Side-chain requirements for an antibody Fv against a Burkholderia GntR family protein

The target is a bacterial regulatory protein of the GntR family from Burkholderia, and the sequence used may be a single domain of it.

Target sequence: MQGFIETAVGRASESRATRLAQDWRPDFSRIRGHVAFAIADQIEEAIRAGLFRPGDRLPSQQAIADSLGFHPNTVYAAFREVARRGLIKGFAGRGTLVLDYALS

Starting Fv: VH: EVQLVESGAEVKKPGSSVKVSCKASGYTSRNSDTHWVRQAPGQGLEWMGGIAHFLGIAYYAQKFQGRVTITADESTSTAYMELSSLRSEDTAVYYCARVAYLYGYVEAVWGQGTTVTVSS VL: QSALTQPASVSGSLGQSVTISCTGTSSDVRGLDQVSWYQQHPGKAPNLMIYETNRASGVSNRFSGSKSGNTASLTISGLQAEDEADYYCSSEGDGGIYVFGGGTKLTVL

Predicted starting complex, target first:
């Protein structure tokens, strides 16, 4: 019976932290002016806050677009801006990965 | 500052393989890629592929998929490009370039080029 | 197989300005992505001049890059004899695949 066994607190904490990173989405209420730049700024903020560590995969562009109600091309432009900043890189078949950025 | 030194010129027969090395000296950021770009005599630049050093991921131009293998030895700061099944049209200068990603810009350093001549 | 079109040659007189264009072959609404410009003198390796619209470290402010829609431009002001070289644009597509334009020979008159 799988329902009788609970995971250790430490394992639950790790699972919860992983789910929180994968569930992260940009905050629609903070998007003003240049939408792609505003989305890009929030992605960078999340990276600098340590929510996404070097080597981590970002949420998909489609998942972000669905959450915000924007066309996928708008989110694509945001991802290209974050990539231009040197923080992420896309790889065919592997998604968009966070780079080993220098924090200064 | 980073400097890239490539291995020496090679003369090869059709059907053989060549492996070019690219050794980086000086400080190198792990947040960097090494790219391989070739230039046939009198022709333009042609991207072959690259390797993302931090992630250990190699990626290739479709034209070269299956013939080129790109690797790196991080302990010696050396990248390698091996091209197999050589043909006369593979005669070219082979460059490595290391691209470091910094906030809002990149730095790029190129090797001196390795001449590979494929003749019978 | 280049997806980027450059003029084969351009020329300008000492002290004047020239602009070299780089146009994607697709009218994709996303436009050109991650465009770079390289300078290559005869017999030498290329050098990065511009990444997107930013000058590479140590590059003279006479070189500037711009982008509008599906076209990127390299502008060289105050032309000097040593600017005579081949110039290549490049773009990074989806999945990290690079492509170079065919190159532009700049002649300084």
């Amino acid at each position: 019976m799988q329902g009788f066994i609970e995971t250790a607190v430490g394992r639950a904490s790790e699972s919860r932290a992983t789910r929180l990173a994968q569930d992260w989405r940009p905050d629609f209420s903070r998007i003003r002016g240049h939408v792609a730049f505003a989305i890009a700024d929030q992605i960078e903020e999340a990276i600098r806050a340590g929510l996404f560590r070097p080597g981590d995969r970002l949420p998909s562009q489609q998942a972000i677009a669905d959450s915000l109600g924007f066309h996928p091309n708008t989110v694509y432009a945001a991802f290209r801006e974050v990539a231009r900043r040197g923080l992420i890189k896309g790889f065919a078949g592997r998604g968009t990965l966070v780079l080993d950025y220098a924090l200064s | 500052e980073v400097q890239l030194v490539e291995s020496g010129a090679e003369v090869k027969k059709p059907g053989s393989s060549v492996k070019v090395s690219c050794k980086a000296s000086g400080y190198t950021s792990r947040n960097s890629d090494t790219h391989w770009v070739r230039q046939a005599p009198g022709q333009g630049l042609e991207w072959m592929g690259g390797i993302a050093h931090f992630l250990g991921i190699a990626y290739y131009a479709q034209k070269f998929q299956g013939r080129v293998t790109i690797t790196a030895d991080e302990s010696t700061s050396t990248a390698y490009m091996e091209l197999s099944s050589l043909r006369s049209e593979d005669t070219a200068v082979y460059y490595c370039a290391r691209v470091a990603y910094l906030y809002g810009y990149v730095e790029a350093v190129w090797g001196q080029g390795t001449t590979v001549t494929v003749s019978s | 197989q280049s997806a980027l079109t450059q003029p084969a040659s351009v020329s300008g007189s000492l002290g004047q300005s020239v602009t070299i264009s780089c146009t994607g072959t697709s009218s994709d609404v996303r436009g050109l992505d991650q465009v770079s410009w390289y300078q290559q003198h005869p017999g030498k390796a290329p050098n990065l001049m511009i990444y997107e619209t930013n000058r590479a470290s140590g590059v003279s402010n006479r070189f500037s890059g711009s982008k509008s829609g599906n076209t990127a431009s390299l502008t060289i002001s105050g032309l000097q004899a040593e600017d005579e070289a081949d110039y290549y644009c490049s773009s990074e597509g989806d999945g990290g695949i690079y492509v170079f334009g065919g190159g532009t020979k700049l002649t300084v008159l």

The site combines a helical surface, bearing Glu44, Tyr76, Phe79, Arg80, Arg84 and Arg85, with strands that present Lys89, Gly90, Phe91, Arg94 and Thr96. Loops add Pro54, Gly55, Leu99 and Asp100. Binder residues are marked HC (heavy chain) or LC (light chain), and unmarked residues belong to the target. Numbering is sequential along each chain and follows no antibody scheme.

All structures and changes in binding described here are computed, and none has been checked by experiment. Each mutant is built on and compared with the baseline, the best design up to that point, which is initially the starting Fv.

1. HC I57D with LC E92T brings a predicted loss of binding. HC Ile57 in CDR-H2 lies against Phe91 and Arg94, whereas aspartate forms a salt bridge with Arg94 but leaves the aromatic ring. In CDR-L3, threonine gives up the salt bridge from LC Glu92 to Lys89, and LC Asp33 also loses its hold on Tyr76. The new ion pair apparently cannot cover these costs, though neither mutation is tested alone.

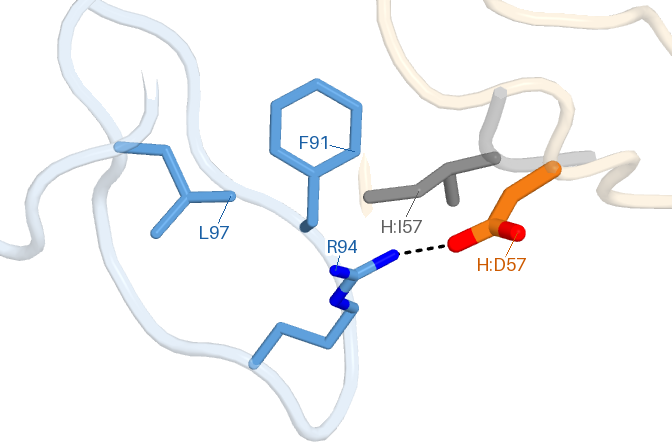
HC I57D near target Phe91, Arg94 and Leu97, with the old side chain gray, the new one orange and target residues blue. Dashes in these pictures mark polar contacts in a single prediction; a bond that most other predictions lack is treated as absent in the text.

2. Relative to the baseline, LC Y51F with LC E92K is predicted to bind far worse. The mutant cannot be placed reliably on the target, so its contacts are unknown. Framework residue LC Tyr51 only grazes Ala83 and Arg84, which makes the charge reversal opposite Lys89 the likelier cause.

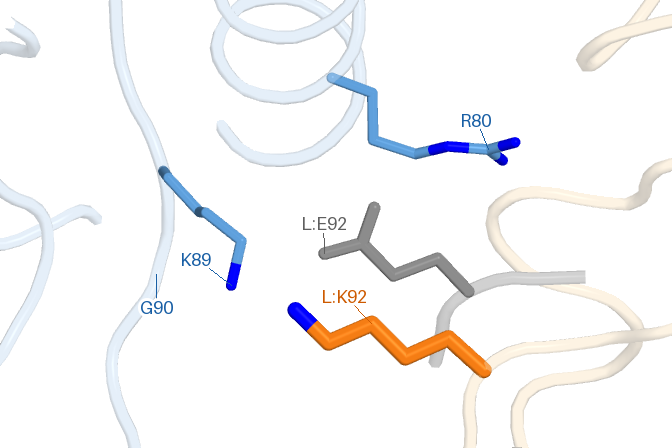
LC E92K with target Arg80, Lys89 and Gly90.

3. For LC G95R, the computed change in binding is a decrease. Glycine and arginine alike only brush Gly90, Phe91 and Ala92 from CDR-L3, so local contacts do not explain it. The cost may be indirect: although HC Tyr101 reaches Lys89, HC Arg30 loses its salt bridge to Asp100, and some packing on Phe91 and Tyr76 disappears.

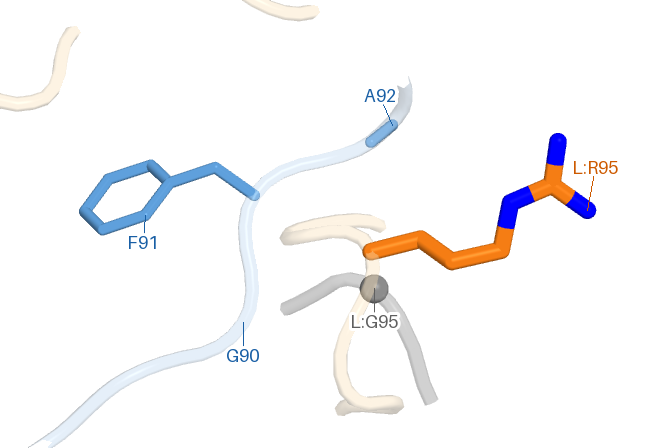
LC G95R beside target Gly90, Phe91 and Ala92.

4. Introduced into the baseline, LC Q34F tightens predicted binding. The CDR-L1 glutamine donates a hydrogen bond to the Arg80 backbone and rests on Arg84. Phenylalanine forfeits that bond but lies across Arg80, Ala83 and Arg84, where the alanine methyl and the arginine stems plausibly offer a nonpolar bed. This mutant becomes the baseline.

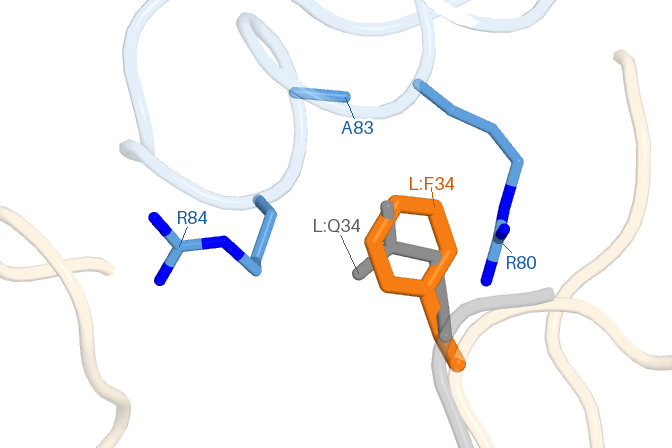
LC Q34F beside target Arg80, Ala83 and Arg84.

5. Next to the baseline, the mutant carrying LC D94Y and LC G95N is expected to bind better. LC Asp94 hardly reaches Tyr76, whereas tyrosine contacts Tyr76, Phe79, Arg80 and Gly90 and hydrogen-bonds to Thr96. LC Asn95 stays peripheral. LC Arg30 gains contacts with Asn73 and Arg80, while LC Gly96 loses a backbone bond to Gly90. Filling the space between helix and strand is a plausible explanation, but the two mutations are not separated. Both are carried forward.

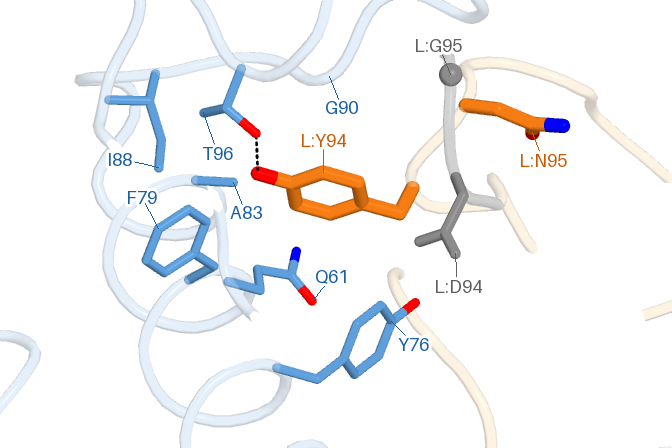
LC D94Y and LC G95N with target Tyr76, Phe79, Gly90 and Thr96.

6. HC D33E with HC Y103K brings a large predicted loss. The longer acid in CDR-H1 keeps the salt bridge to Lys89. In CDR-H3, HC Tyr103 hydrogen-bonds to Glu44 and nestles against Glu44, Arg85 and Leu87, while lysine merely skims Arg84 and Arg85. The backbone bond from HC Gly104 to Arg85 also goes. A flexible cation probably substitutes poorly for a ring beside these arginines.

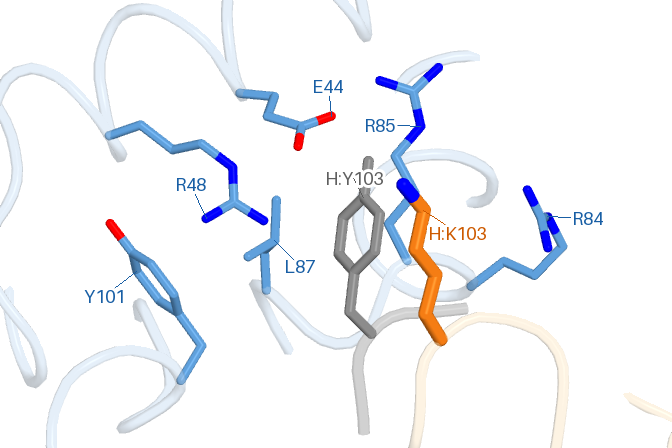
HC Y103K with target Glu44, Arg84, Arg85 and Leu87.

7. Relative to the baseline, LC R30E is predicted to bind far worse. The CDR-L1 arginine lies against Asn73 and Tyr76, and its backbone hydrogen-bonds to Arg80. Glutamate retains only faint contact with Tyr76 and Arg80, and LC Asp33 no longer rests on Arg80. An acid might seem suited to this basic helix, but charge apparently cannot replace the reach and packing of arginine.

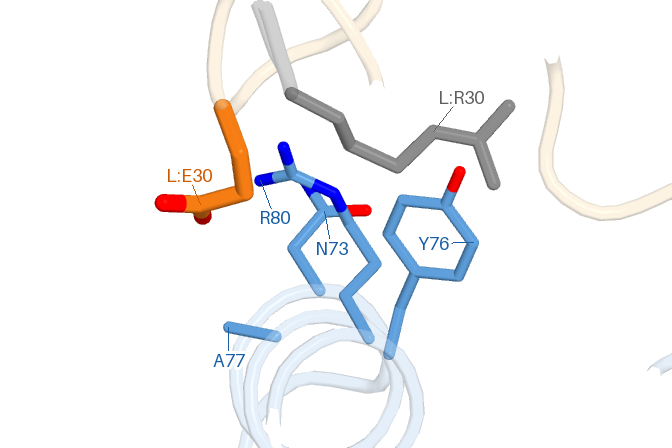
LC R30E near target Asn73, Tyr76 and Arg80.

8. For HC A52Y combined with the reversion LC F34Q, the computed change is an increase in binding. HC Ala52 in CDR-H2 touches only Phe91, whereas tyrosine also reaches Leu99 and hydrogen-bonds to the Asp100 backbone. LC Gln34 recovers its bond to the Arg80 backbone. Since phenylalanine was preferred there in mutant 4, the tyrosine plausibly drives the gain, although it is not tested alone. Both mutations enter the baseline.

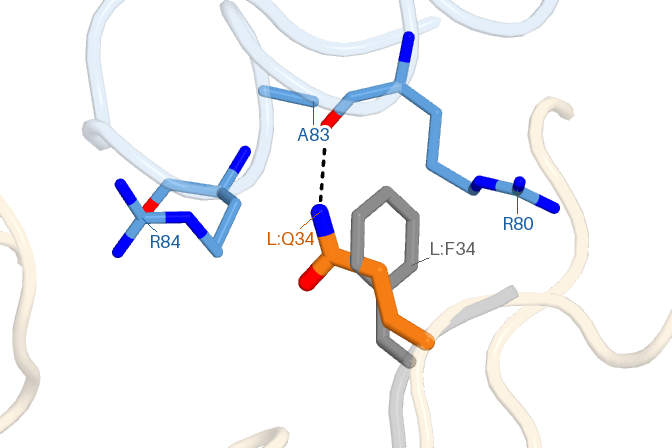
LC F34Q beside target Arg80, Ala83 and Arg84.

9. Introduced into the baseline, LC Y94F roughly preserves predicted binding. The ring stays against Tyr76, Phe79, Gly90 and Thr96 and adds Arg80. Hydrogen bonds to Thr96 and the Gly90 backbone disappear, while LC Asn95 gains a backbone bond to Ala92. Aromatic packing thus seems more important here than the hydroxyl. The baseline keeps tyrosine.

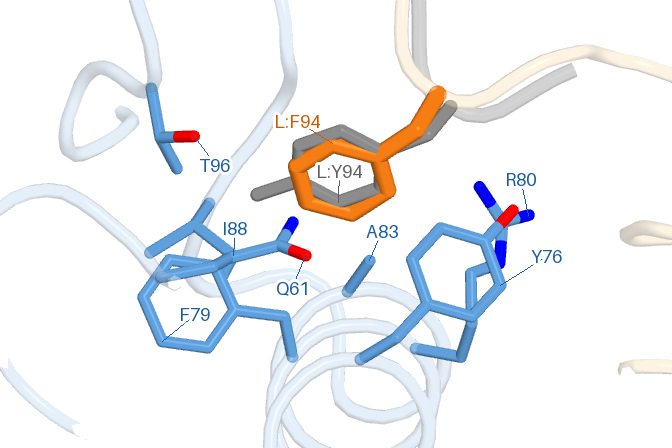
LC Y94F among target Tyr76, Phe79, Arg80 and Thr96.

10. Next to the baseline, the mutant carrying HC Y52F and LC G31V is expected to bind far worse. Phenylalanine still meets Phe91 and Leu99 but cannot hydrogen-bond to the Asp100 backbone. LC position 31 makes no persistent target contact with either residue. The missing hydroxyl may be responsible, or a branched valine may strain CDR-L1 where glycine fits, and this pair cannot distinguish the two.

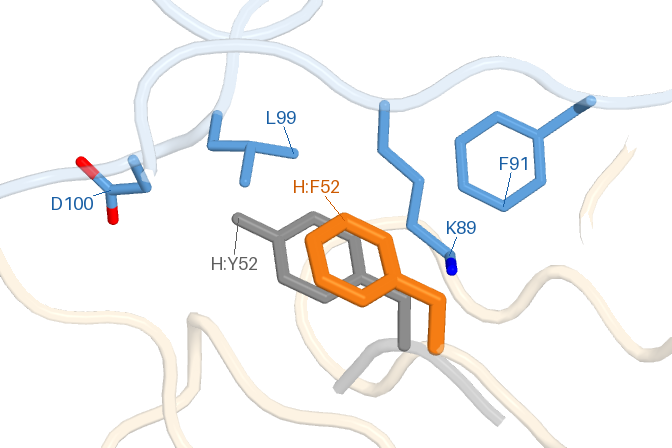
HC Y52F near target Phe91, Leu99 and Asp100.

11. HC Y103W brings a large predicted loss of binding. Tryptophan still hydrogen-bonds to Glu44 and leans on Arg85, but no longer packs against Glu44 or Leu87. New contacts from LC Asp33 to Tyr76 and Arg80 do not compensate. This single mutation suggests that the position depends on the shape of tyrosine, beyond aromaticity and a hydrogen-bond donor.

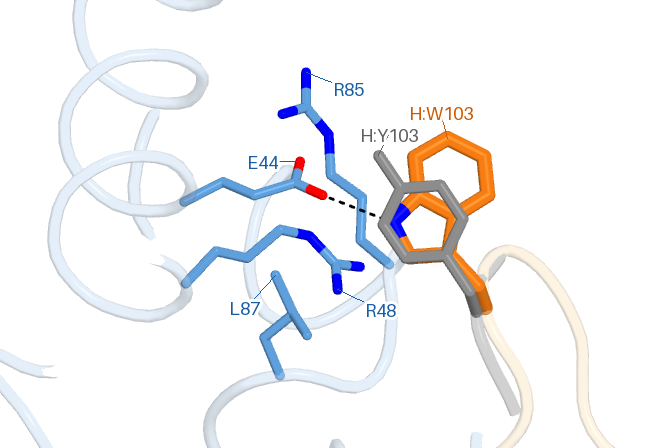
HC Y103W with target Glu44, Arg48, Arg85 and Leu87.

12. Relative to the baseline, HC G104R is predicted to bind about the same. Arginine keeps the backbone bond to Arg85, packs against that residue and adds a salt bridge to Glu81. It also brings positive charge close to Arg84 and Arg85, so attraction and repulsion may cancel. Glycine is retained.

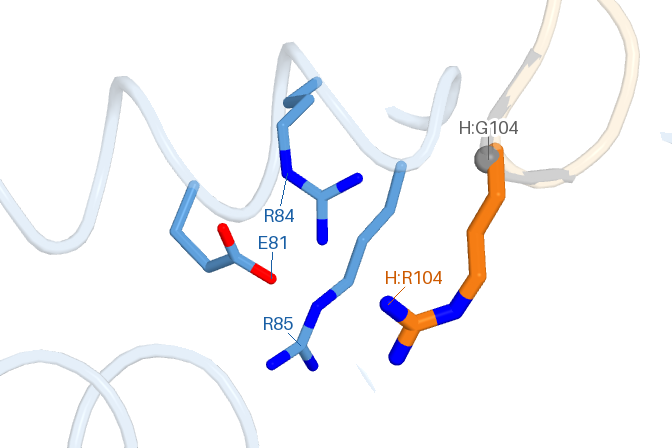
HC G104R near target Glu81, Arg84 and Arg85.

13. For HC Y103S with HC G104S, the computed change is a large decrease in binding. The serines scarcely engage the target, losing the Glu44 hydrogen bond, the ring packing and the backbone bond to Arg85. The salt bridge from HC Asp33 to Lys89 also breaks, although HC Tyr101 gains a hydrogen bond to that lysine. Serine is probably too short to stand in for HC Tyr103, and replacing the glycine may add to the cost.

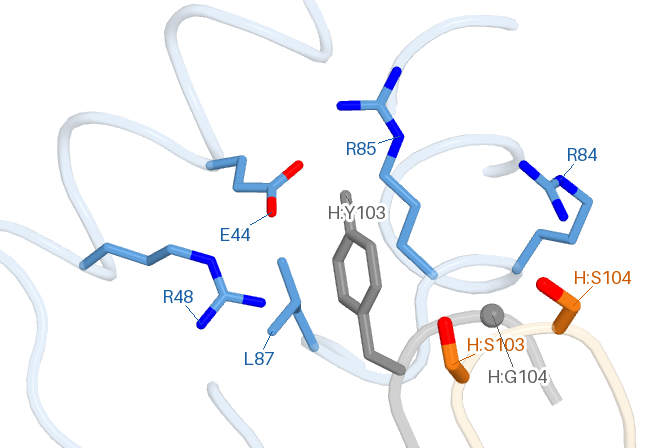
HC Y103S and HC G104S with target Glu44, Arg84, Arg85 and Leu87.

14. Introduced together, HC Y59M and LC Y94F leave predicted binding essentially unchanged. HC Tyr59 in CDR-H2 contacts Lys89 and Phe91, while methionine keeps Phe91 and trades Lys89 for Ala92. LC Phe94 sits much as in mutant 9, also touching Ala83. Nonpolar packing appears adequate at both positions, but neither mutation is adopted.

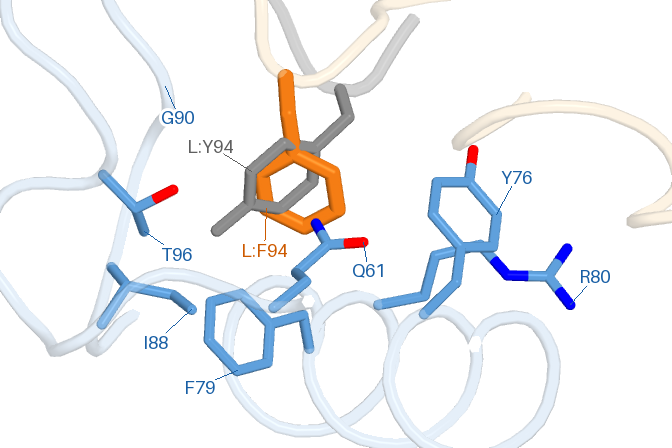
LC Y94F among target Tyr76, Phe79, Gly90 and Thr96.

15. Next to the baseline, the mutant carrying HC L55W and HC Y103W is expected to bind far worse. No dependable model of the complex emerges. HC Leu55 in CDR-H2 normally rests on Gly55, where an indole might be crowded, but HC Y103W is already very costly alone, so the effect of HC L55W remains unknown.

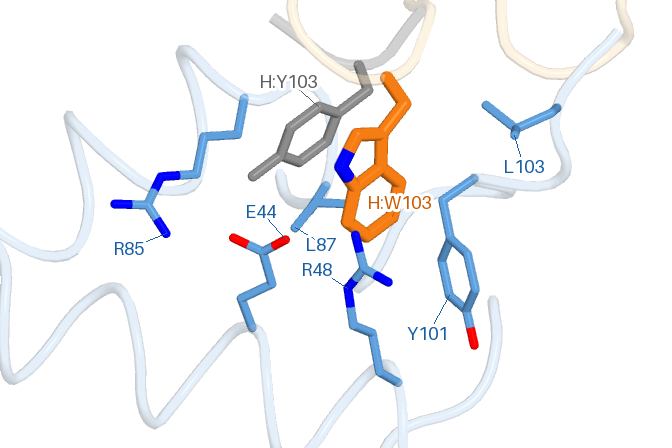
HC Y103W with target Glu44, Arg85 and Leu87.

16. HC Y105W makes no appreciable difference to predicted binding. Either ring at this CDR-H3 position only grazes Arg84, which probably explains why the extra bulk is tolerated. LC Asp33 gains a salt bridge to Arg80 without evident benefit, and the baseline is unchanged.

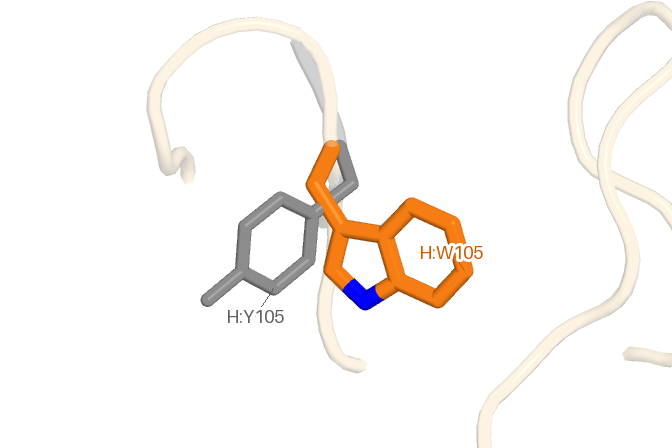
HC Y105W, with no target residue near enough to be drawn.

The best design overall is mutant 8, which differs from the start by HC A52Y, LC D94Y and LC G95N. It is predicted to bind far better than the starting Fv, and its interface is modelled with confidence.

Final Fv: VH: EVQLVESGAEVKKPGSSVKVSCKASGYTSRNSDTHWVRQAPGQGLEWMGGIYHFLGIAYYAQKFQGRVTITADESTSTAYMELSSLRSEDTAVYYCARVAYLYGYVEAVWGQGTTVTVSS VL: QSALTQPASVSGSLGQSVTISCTGTSSDVRGLDQVSWYQQHPGKAPNLMIYETNRASGVSNRFSGSKSGNTASLTISGLQAEDEADYYCSSEGYNGIYVFGGGTKLTVL

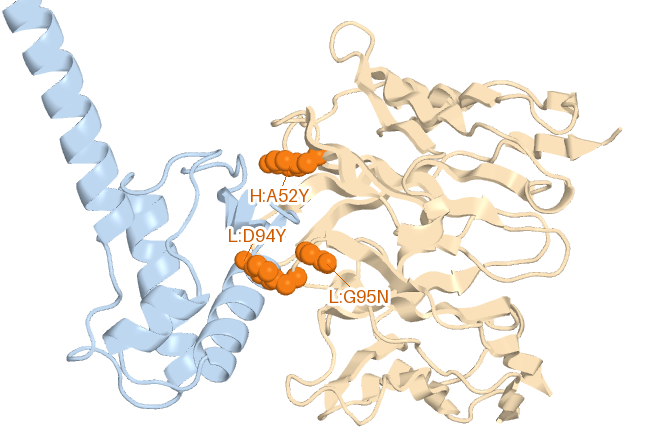
The final complex, with the target pale blue, the binder pale orange and side chains that differ from the start as orange spheres.

Against this target, the predictions favor well-fitted aromatic residues at three positions. HC 103 calls for tyrosine against Glu44, Arg85 and Leu87, with the adjacent backbone bonded to Arg85. HC 52 is best served by a tyrosine spanning Phe91, Leu99 and the Asp100 backbone, although that evidence comes from paired mutations. LC 94 accepts tyrosine or phenylalanine against Tyr76 and Phe79. Around these rings, the favored designs keep the acids HC Asp33 and LC Glu92 at Lys89, LC Arg30 on Tyr76 and the nonpolar HC Ile57 on Phe91.

The models allow more freedom at HC 59, HC 104 and HC 105, and LC 34 takes glutamine or phenylalanine, the latter preferred in the only direct comparison. They argue against lysine, serine or tryptophan at HC 103, glutamate at LC 30 and arginine at LC 95, and less certainly against removing the LC 92 acid or replacing LC Gly31. Although the site is rich in basic residues, its predicted preference is for close fit, with acids placed where they can reach a partner.